# How a Nanobody Meets an Ig-like Domain from Nostocales

The target is an Ig-like domain-containing protein from Nostocales.

Target sequence: MYKKILLFFAITSMSAILTPTSSLAQTTGFQTPTGNIQCELVGEEQEKLRCEIGSSLRPRPPQPYRGFCEFDWGDGLLLSEFGKPNILCISDTIRDRNKYVLPYGSSWSNGGFTCVSRRTGLTCTNTTGNGFFLSREKWRVF

Starting nanobody, with residues numbered straight along the chain as shown: DVQLQESGGGLVQAGGSLRLSCAASGSISSFTTVGWWRQAPGKEREFVARINSRGKILLADSVKGRFTISIDSAENTLALQMNRLKPEDTAVYYCFAHNGQPYWGQGTQVTVSS

Folding the sequences together gives this model.
Amino acid sequence: MYKKILLFFAITSMSAILTPTSSLAQTTGFQTPTGNIQCELVGEEQEKLRCEIGSSLRPRPPQPYRGFCEFDWGDGLLLSEFGKPNILCISDTIRDRNKYVLPYGSSWSNGGFTCVSRRTGLTCTNTTGNGFFLSREKWRVF
Amino acid sequence: DVQLQESGGGLVQAGGSLRLSCAASGSISSFTTVGWWRQAPGKEREFVARINSRGKILLADSVKGRFTISIDSAENTLALQMNRLKPEDTAVYYCFAHNGQPYWGQGTQVTVSS
Repeated sequence: MYKKILLFFAITSMSAILTPTSSLAQTTGFQTPTGNIQCELVGEEQEKLRCEIGSSLRPRPPQPYRGFCEFDWGDGLLLSEFGKPNILCISDTIRDRNKYVLPYGSSWSNGGFTCVSRRTGLTCTNTTGNGFFLSREKWRVF
Repeated sequence: DVQLQESGGGLVQAGGSLRLSCAASGSISSFTTVGWWRQAPGKEREFVARINSRGKILLADSVKGRFTISIDSAENTLALQMNRLKPEDTAVYYCFAHNGQPYWGQGTQVTVSS
């Protein structure tokens, strides 16, 4: 009986480690420590998280699957507050070397978005649990 | 551990009004967003309204002009004022909050009779 309780507390402690730093993210955007990935909240009342990656999406998608893009694509993702992300379709940039640097092991939260920075990559999620993983080597949406 | 508790649900005739409240065990101002979702029988849970920590309000198109979302800082509660209710507003209404991870209340039933 006590062994099951101890295992339960240990599992709970590991889960709690993932949440405590969200109150530090008062900025509307951030960059990863290398600056390769940069994110910014965009939009008026319905907000979106726009993330750009300097090393491009790898592998590069051949076409945006959710619509036409007559600008550039393959350099980022756009995450709405609800639903799955889209391939970013843009002719400009949000990159700014003065953005808040989100340290490895830390999280950033604003509105309905949460991002966790790790050496292996950046994971961002929205209110519905949809999101993406982004790194130099790979990307995926979920 | 965050706990959210809804109240104010019930039965109301079409055209009537209800006010839902959500009490939080922690400060509501500590969340990056708070709001309401609803789930009708046989349907997926759908977004209704939210206020975020920058004070921006978003309402679902189906409730714009009829529902108002607000925070009472003194009572530490989130409210949803629902006016001109329709039978299609019948659902379980869930309070939600987000501070890096989501939290949900247990829900309160709203039934709108024709």

All structures and binding effects described here were computed; none was measured in a laboratory.

## CDR1, CDR2 and CDR3 against the target's strand and acidic loop

The first mutant carried Thr32Gln in CDR1, with Asn99Ser and Gly100Gln in CDR3. It was predicted to bind far worse than the starting design, which stayed the baseline. In that baseline, Thr32 packed against the target's Ser109, Asn110 and Gly111 and hydrogen-bonded to the backbone of Gly111. Gly100 used its own backbone to hydrogen-bond to the target's Thr114, while Asn99 made only slight contact with Ser109. The mutant's modelled pose was too uncertain to show what replaced these contacts. Long glutamine side chains may have crowded the site, but the three substitutions came together and cannot be separated.

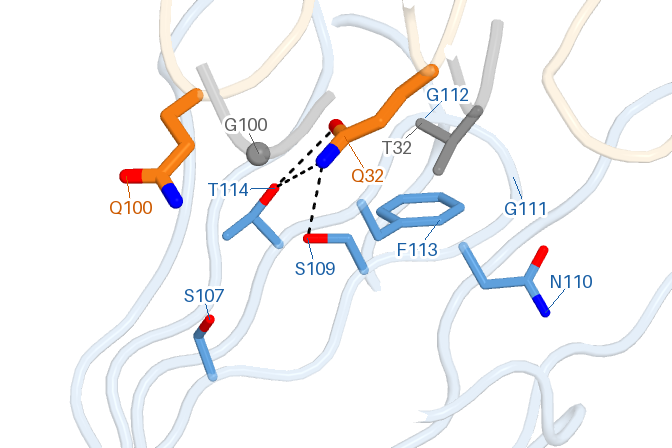
Thr32Gln and Gly100Gln in close-up, with old side chains gray, new ones orange, and target residues including Ser109, Gly111 and Thr114 blue. The close-ups each come from a single predicted structure, whose polar contacts are dashed; the text goes by what most predictions agree on, which may be fewer bonds.

The next mutant combined Arg50His and Leu58Val in CDR2 with Phe96Asn in CDR3. It too was predicted to bind far worse, and the baseline stood. Arg50 had formed a salt bridge with the target's Glu81 and a hydrogen bond to the backbone of Glu45. Leu58 had packed on the target's Gln46 and Phe82, and Phe96 on its Thr127. Histidine usually carries less positive charge than arginine, and valine and asparagine offer less greasy surface than leucine and phenylalanine, so weaker charge pairing and packing are plausible causes. With no reliable pose, the share of each remains unknown.

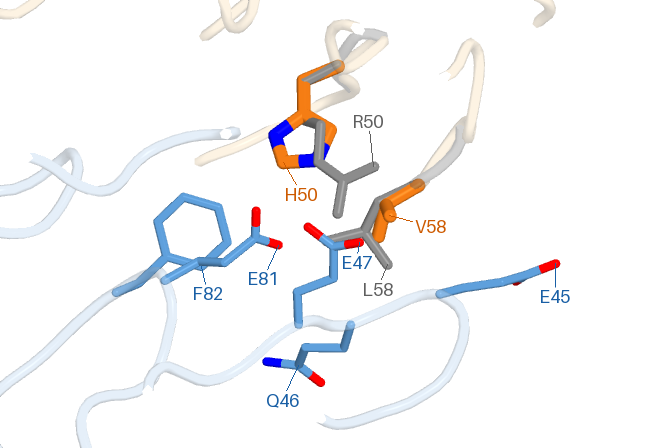
Arg50His and Leu58Val laid onto the earlier design's pose, with the target's Glu45, Gln46, Glu81 and Phe82.

Then came a single substitution in CDR2, Lys56Arg. The prediction was again far worse binding, so lysine stayed. Lys56 had made a salt bridge with the target's Glu47, packed against it, and hydrogen-bonded to the backbone of Glu44. Arginine keeps the positive charge, so loss of charge cannot be the reason. The new contacts could not be modelled with confidence, and the old ones do not explain so large a drop.

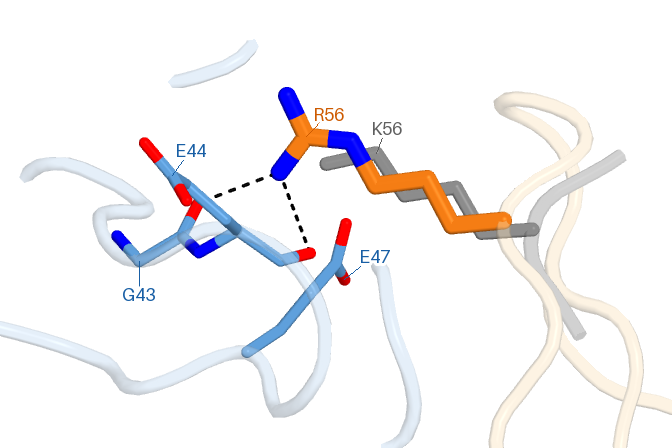
Lys56Arg in close-up, with the target's Gly43, Glu44 and Glu47.

Back in CDR1, one mutant carried Thr32Asn alone. It was predicted to bind far worse, and the baseline kept Thr32. Threonine's contacts with Ser109, Asn110 and Gly111 were those described earlier. Asparagine is also polar but lacks threonine's methyl group, so poorer packing is one possible reason. The uncertain pose could not confirm it.

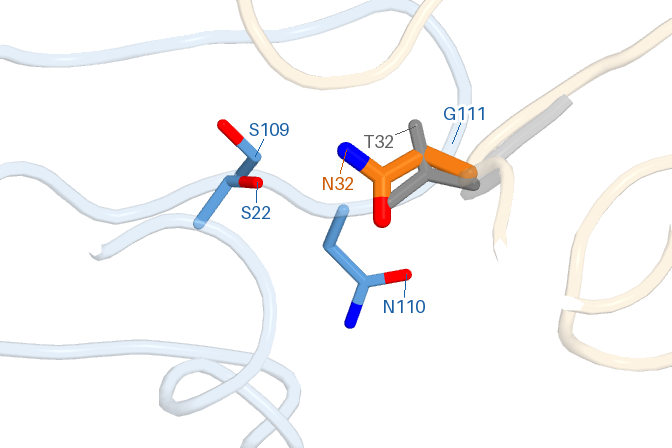
Thr32Asn laid onto the earlier design's pose, with the target's Ser22, Ser109, Asn110 and Gly111.

Another mutant joined Arg50Lys and Ile57Arg in CDR2 to Gly100Ser in CDR3. Predicted binding was far worse, and none of the three was carried forward. Lysine preserves the charge that Arg50 brought to Glu81, yet that did not rescue the combination. Ile57 had only grazed the target's Glu45, while Gly100 had supplied the backbone hydrogen bond to Thr114. No dependable pose emerged, so the contacts leave the cause open.

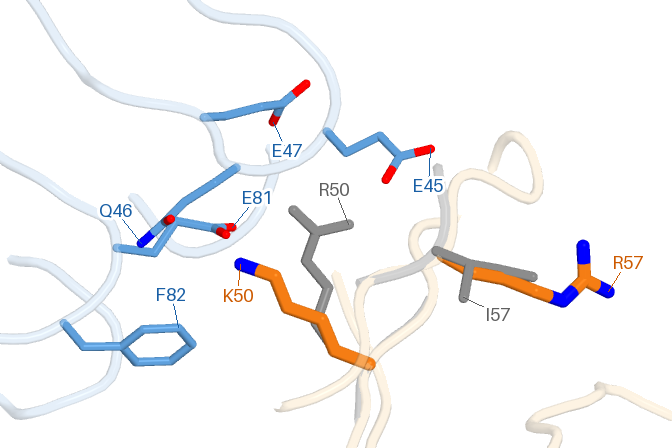
Arg50Lys and Ile57Arg laid onto the earlier design's pose, with the target's Glu45, Glu47, Glu81 and Phe82.

The following mutant brought in bulk: Thr33Arg in CDR1, Leu58Phe in CDR2 and Asn99Phe in CDR3. It was predicted to bind far worse, leaving the baseline unchanged. Thr33 had packed on the target's Gly111, Leu58 on Gln46 and Phe82, and Asn99 had lightly touched Ser109. All three new side chains are larger, so crowding is a reasonable inference. The model gave no trustworthy view of where they went, and the blame cannot be divided.

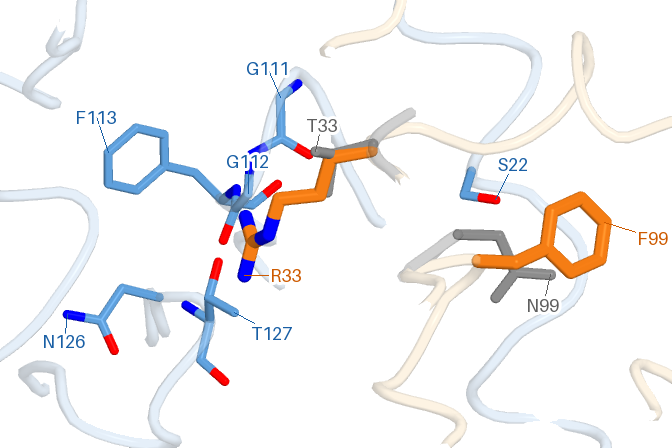
Thr33Arg and Asn99Phe laid onto the earlier design's pose, with the target's Gly111, Gly112, Phe113 and Thr127.

A CDR2 mutant held Arg50Tyr, Asn52Gln and Lys56Arg together. Its predicted binding was far worse, and the baseline remained. Arg50 and Lys56 had met the target's acidic side chains, and Asn52 had hydrogen-bonded to Glu47. Tyrosine cannot replace arginine's positive charge near Glu81, which may have contributed. Lys56Arg had already been predicted to do badly alone, however, and the pose was again unclear.

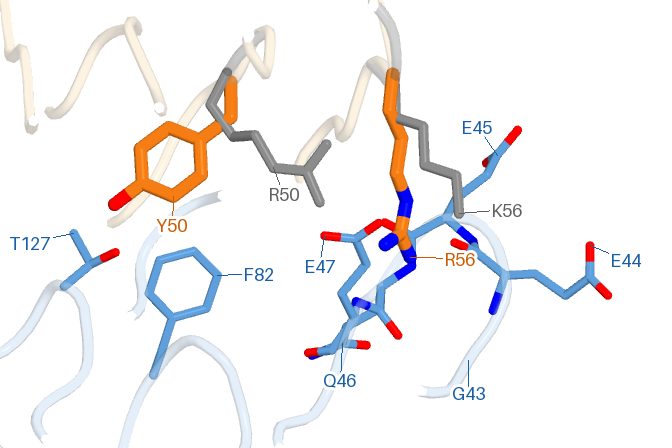
Lys56Arg and Arg50Tyr laid onto the earlier design's pose, with the target's Glu44, Glu45, Glu47 and Phe82.

## CDR3 along Gly112 to Thr127

The next mutant paired Thr32Asn in CDR1 with His98Tyr and Pro102Thr in CDR3. It was predicted to bind far better, and all three substitutions entered the new baseline. His98 had barely brushed the target. Tyr98 packed on Gly112, Phe113, Asn126 and Thr127, and hydrogen-bonded to both the side chain and the backbone of Thr114. Thr102 gained a hydrogen bond to the backbone of Thr127, where Pro102 had no steady contact. Asn32 hydrogen-bonded to Ser109, and the binder's Lys64 gained a salt bridge with Glu45. Some packing by Thr33, Leu58 and Phe96 was lost. Tyrosine's large aromatic, polar side chain plausibly suits this surface, but the gain belongs to the combination. Thr32Asn alone had been predicted to hurt.

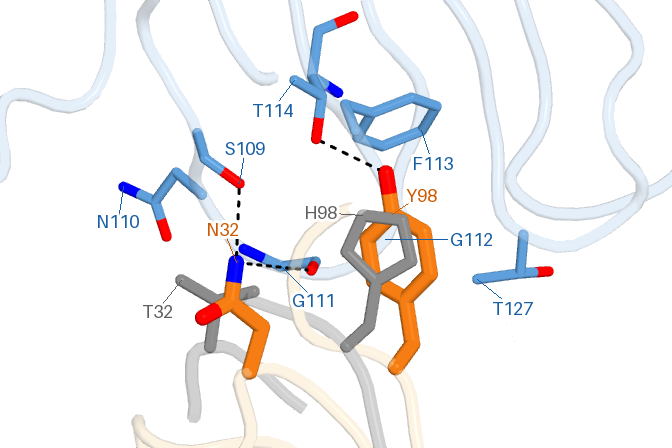
His98Tyr and Thr32Asn in close-up, with the target's Ser109, Gly112, Thr114 and Thr127.

Tyr98 was then tested by itself, with Tyr98Gln. The mutant was predicted to bind far worse, so tyrosine stayed. Glutamine only skimmed the target's Gly112, Thr114 and Thr127, and the whole pose shifted. Arg50 lost its hydrogen bond to the backbone of Glu45, though Asn32, Ser53 and Arg54 picked up other contacts. Glutamine is polar but has no aromatic ring, which probably cost the packing.

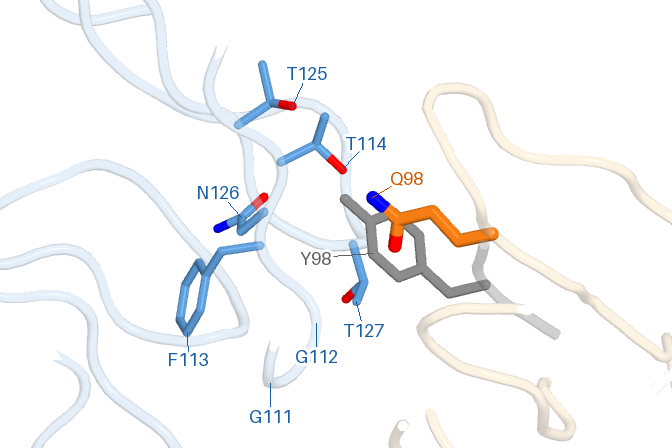
Tyr98Gln in close-up, with the target's Gly112, Phe113, Thr114, Asn126 and Thr127.

## CDR2 beside Glu44 to Glu47

Lys56Arg returned, now on the improved baseline. This time predicted binding was about the same, and lysine was retained. Lys56 had made only slight contact with the target's Glu44 and Glu47 in this model; Arg56 packed on Glu44 and hydrogen-bonded to its backbone. Both side chains are positively charged, which may be why they were interchangeable here. Why the same exchange looked so damaging in the starting design is not clear from the contacts.

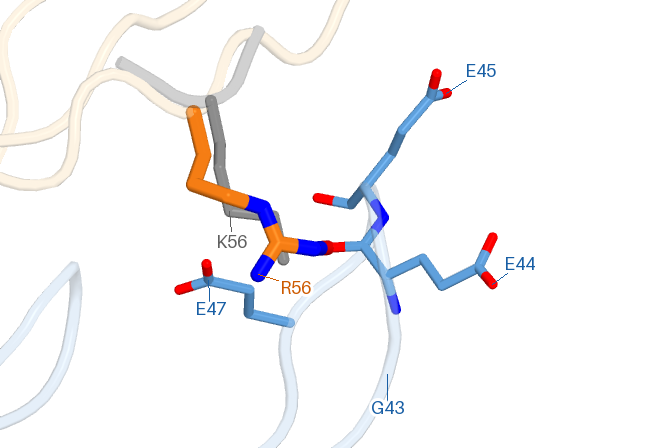
Lys56Arg in close-up on the later baseline, with the target's Glu44, Glu45 and Glu47.

Next came Leu58Lys. It was predicted to bind far worse, and Leu58 was kept. Leucine had packed on the target's Glu45 and Gln46. Lysine formed a salt bridge with Glu45, but Lys64 lost its own salt bridge with that residue, and Arg54 lost one with Glu47. The added positive charge may have competed with those already there.

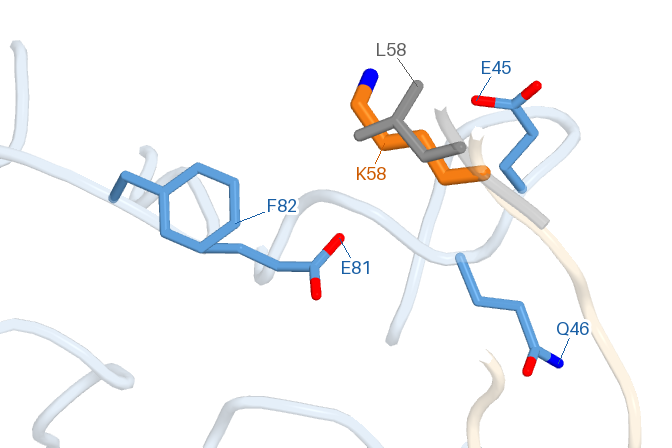
Leu58Lys in close-up, with the target's Glu45, Gln46, Glu81 and Phe82.

At the same position, Leu58Phe was also predicted to bind far worse, and the baseline held. Phe58 actually packed on more of the target, reaching Glu47 as well as Glu45 and Gln46. Elsewhere, Arg50 lost its hydrogen bond to the backbone of Glu45, and the binder's Trp37 lost packing on the target's Thr128. Phenylalanine's greater size may have disturbed its neighbors.

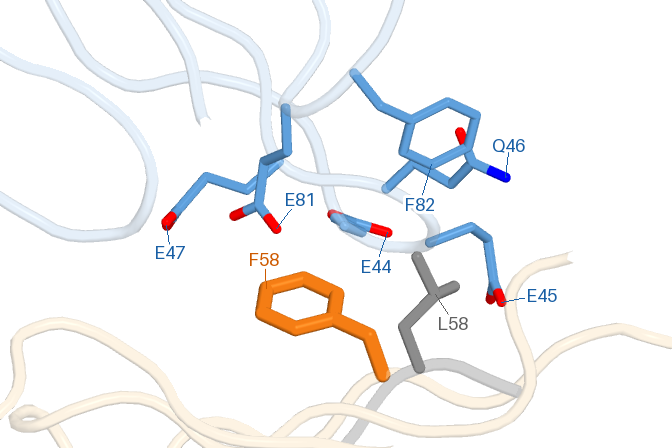
Leu58Phe in close-up, with the target's Glu45, Gln46, Glu47 and Phe82.

Lys56Trp followed. It was predicted to bind worse, though not by as wide a margin, and lysine stayed. Trp56 packed on the target's Glu44 and Glu47, but Thr33 and Arg54 lost hydrogen bonds to Gly111 and Asn110, and Leu58 lost packing on Glu45. Tryptophan is bulky and uncharged, a poor exchange, perhaps, for lysine beside acidic residues.

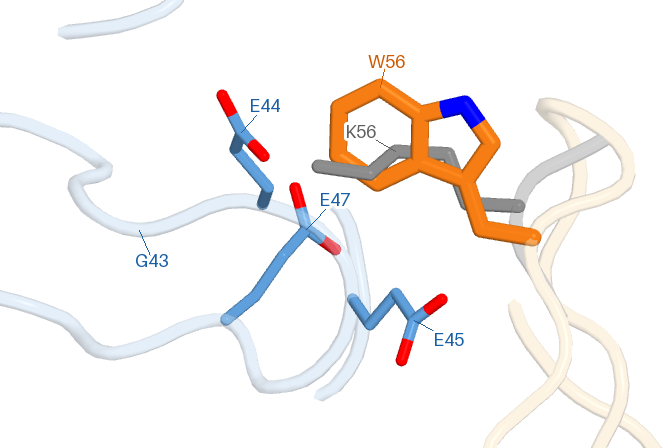
Lys56Trp in close-up, with the target's Glu44, Glu45 and Glu47.

## CDR1, CDR2 and CDR3 around Ser109 to Thr114

One mutant touched all three loops: Asn32Asp, Leu58Lys and Tyr98Val. It was predicted to bind far worse, and nothing was carried forward. The baseline's Asn32 had hydrogen-bonded to the target's Ser109, Leu58 had packed on Glu45 and Gln46, and Tyr98 had anchored CDR3 around Thr114. Valine lacks tyrosine's ring and hydroxyl, a likely loss, but the pose was unreliable and the three effects are tangled.

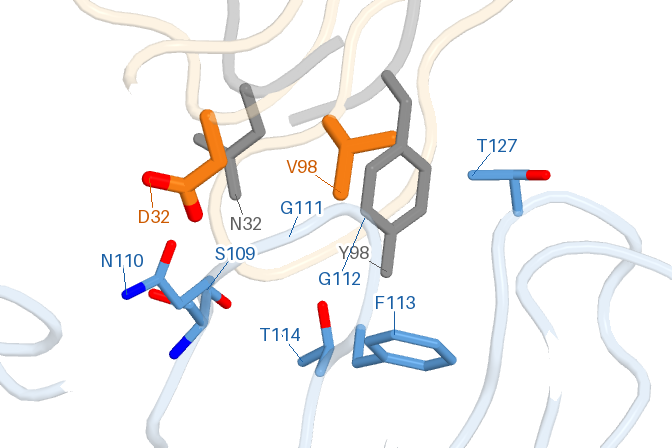
Tyr98Val and Asn32Asp in close-up, with the target's Ser109, Gly112, Phe113 and Thr114.

A single CDR2 substitution, Ser53Asn, came next. It was predicted to bind better, and it became the baseline. Ser53 had made no steady contact with the target. Asn53 hydrogen-bonded to Gln26 and Asn110 and to the backbone of Gly111, while Thr33 gained a hydrogen bond to the backbone of Gly112. Asparagine's longer polar side chain probably helped it reach these partners.

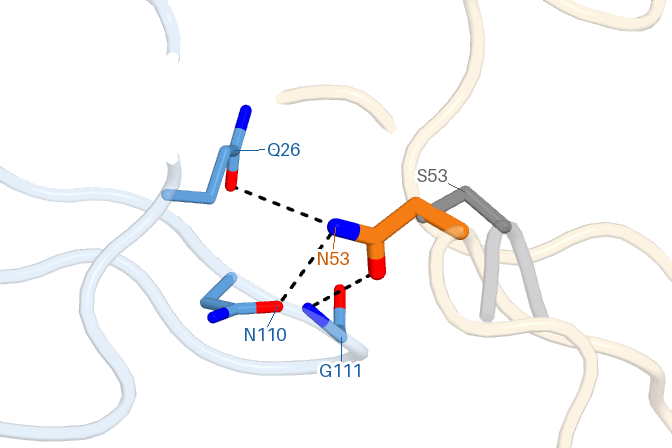
Ser53Asn in close-up, with the target's Gln26, Asn110 and Gly111.

## The whole interface

That mutant was the best overall, predicted to bind far better than the starting design. It carried Thr32Asn, Ser53Asn, His98Tyr and Pro102Thr.

Final sequence: DVQLQESGGGLVQAGGSLRLSCAASGSISSFNTVGWWRQAPGKEREFVARINNRGKILLADSVKGRFTISIDSAENTLALQMNRLKPEDTAVYYCFAYNGQTYWGQGTQVTVSS

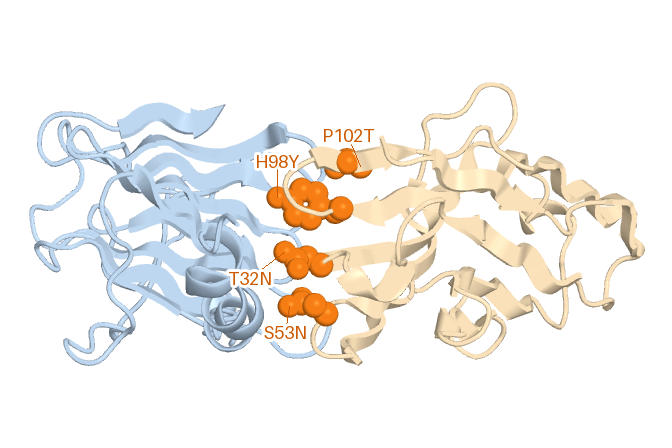
The whole final complex, target pale blue and binder pale orange, with side chains that differ from the start shown as orange spheres.

## What this target wants from a binder

The predictions favor a tyrosine at position 98, packed along the target's Gly112, Phe113, Asn126 and Thr127 and hydrogen-bonded to Thr114. Glutamine lost that packing, and valine fared badly within a combination. At position 53, they favor asparagine over serine, to reach Gln26, Asn110 and Gly111.

Against the target's glutamates, they favor positive charge at positions 50, 54, 56 and 64, though not equally firmly. Every replacement of Arg50 came with other substitutions, and Arg54 and Lys64 were never replaced. At position 56, lysine was the safe choice: arginine's result depended on the baseline, and tryptophan looked worse. Leu58 is best left alone, since lysine and phenylalanine each looked far worse by themselves.

Asn32 was favorable only alongside Tyr98 and Thr102, so it should not be copied in isolation. Thr102's own share remains unknown. Larger side chains at positions 33, 99 and 100 appeared only in losing combinations, which is reason for caution rather than a rule.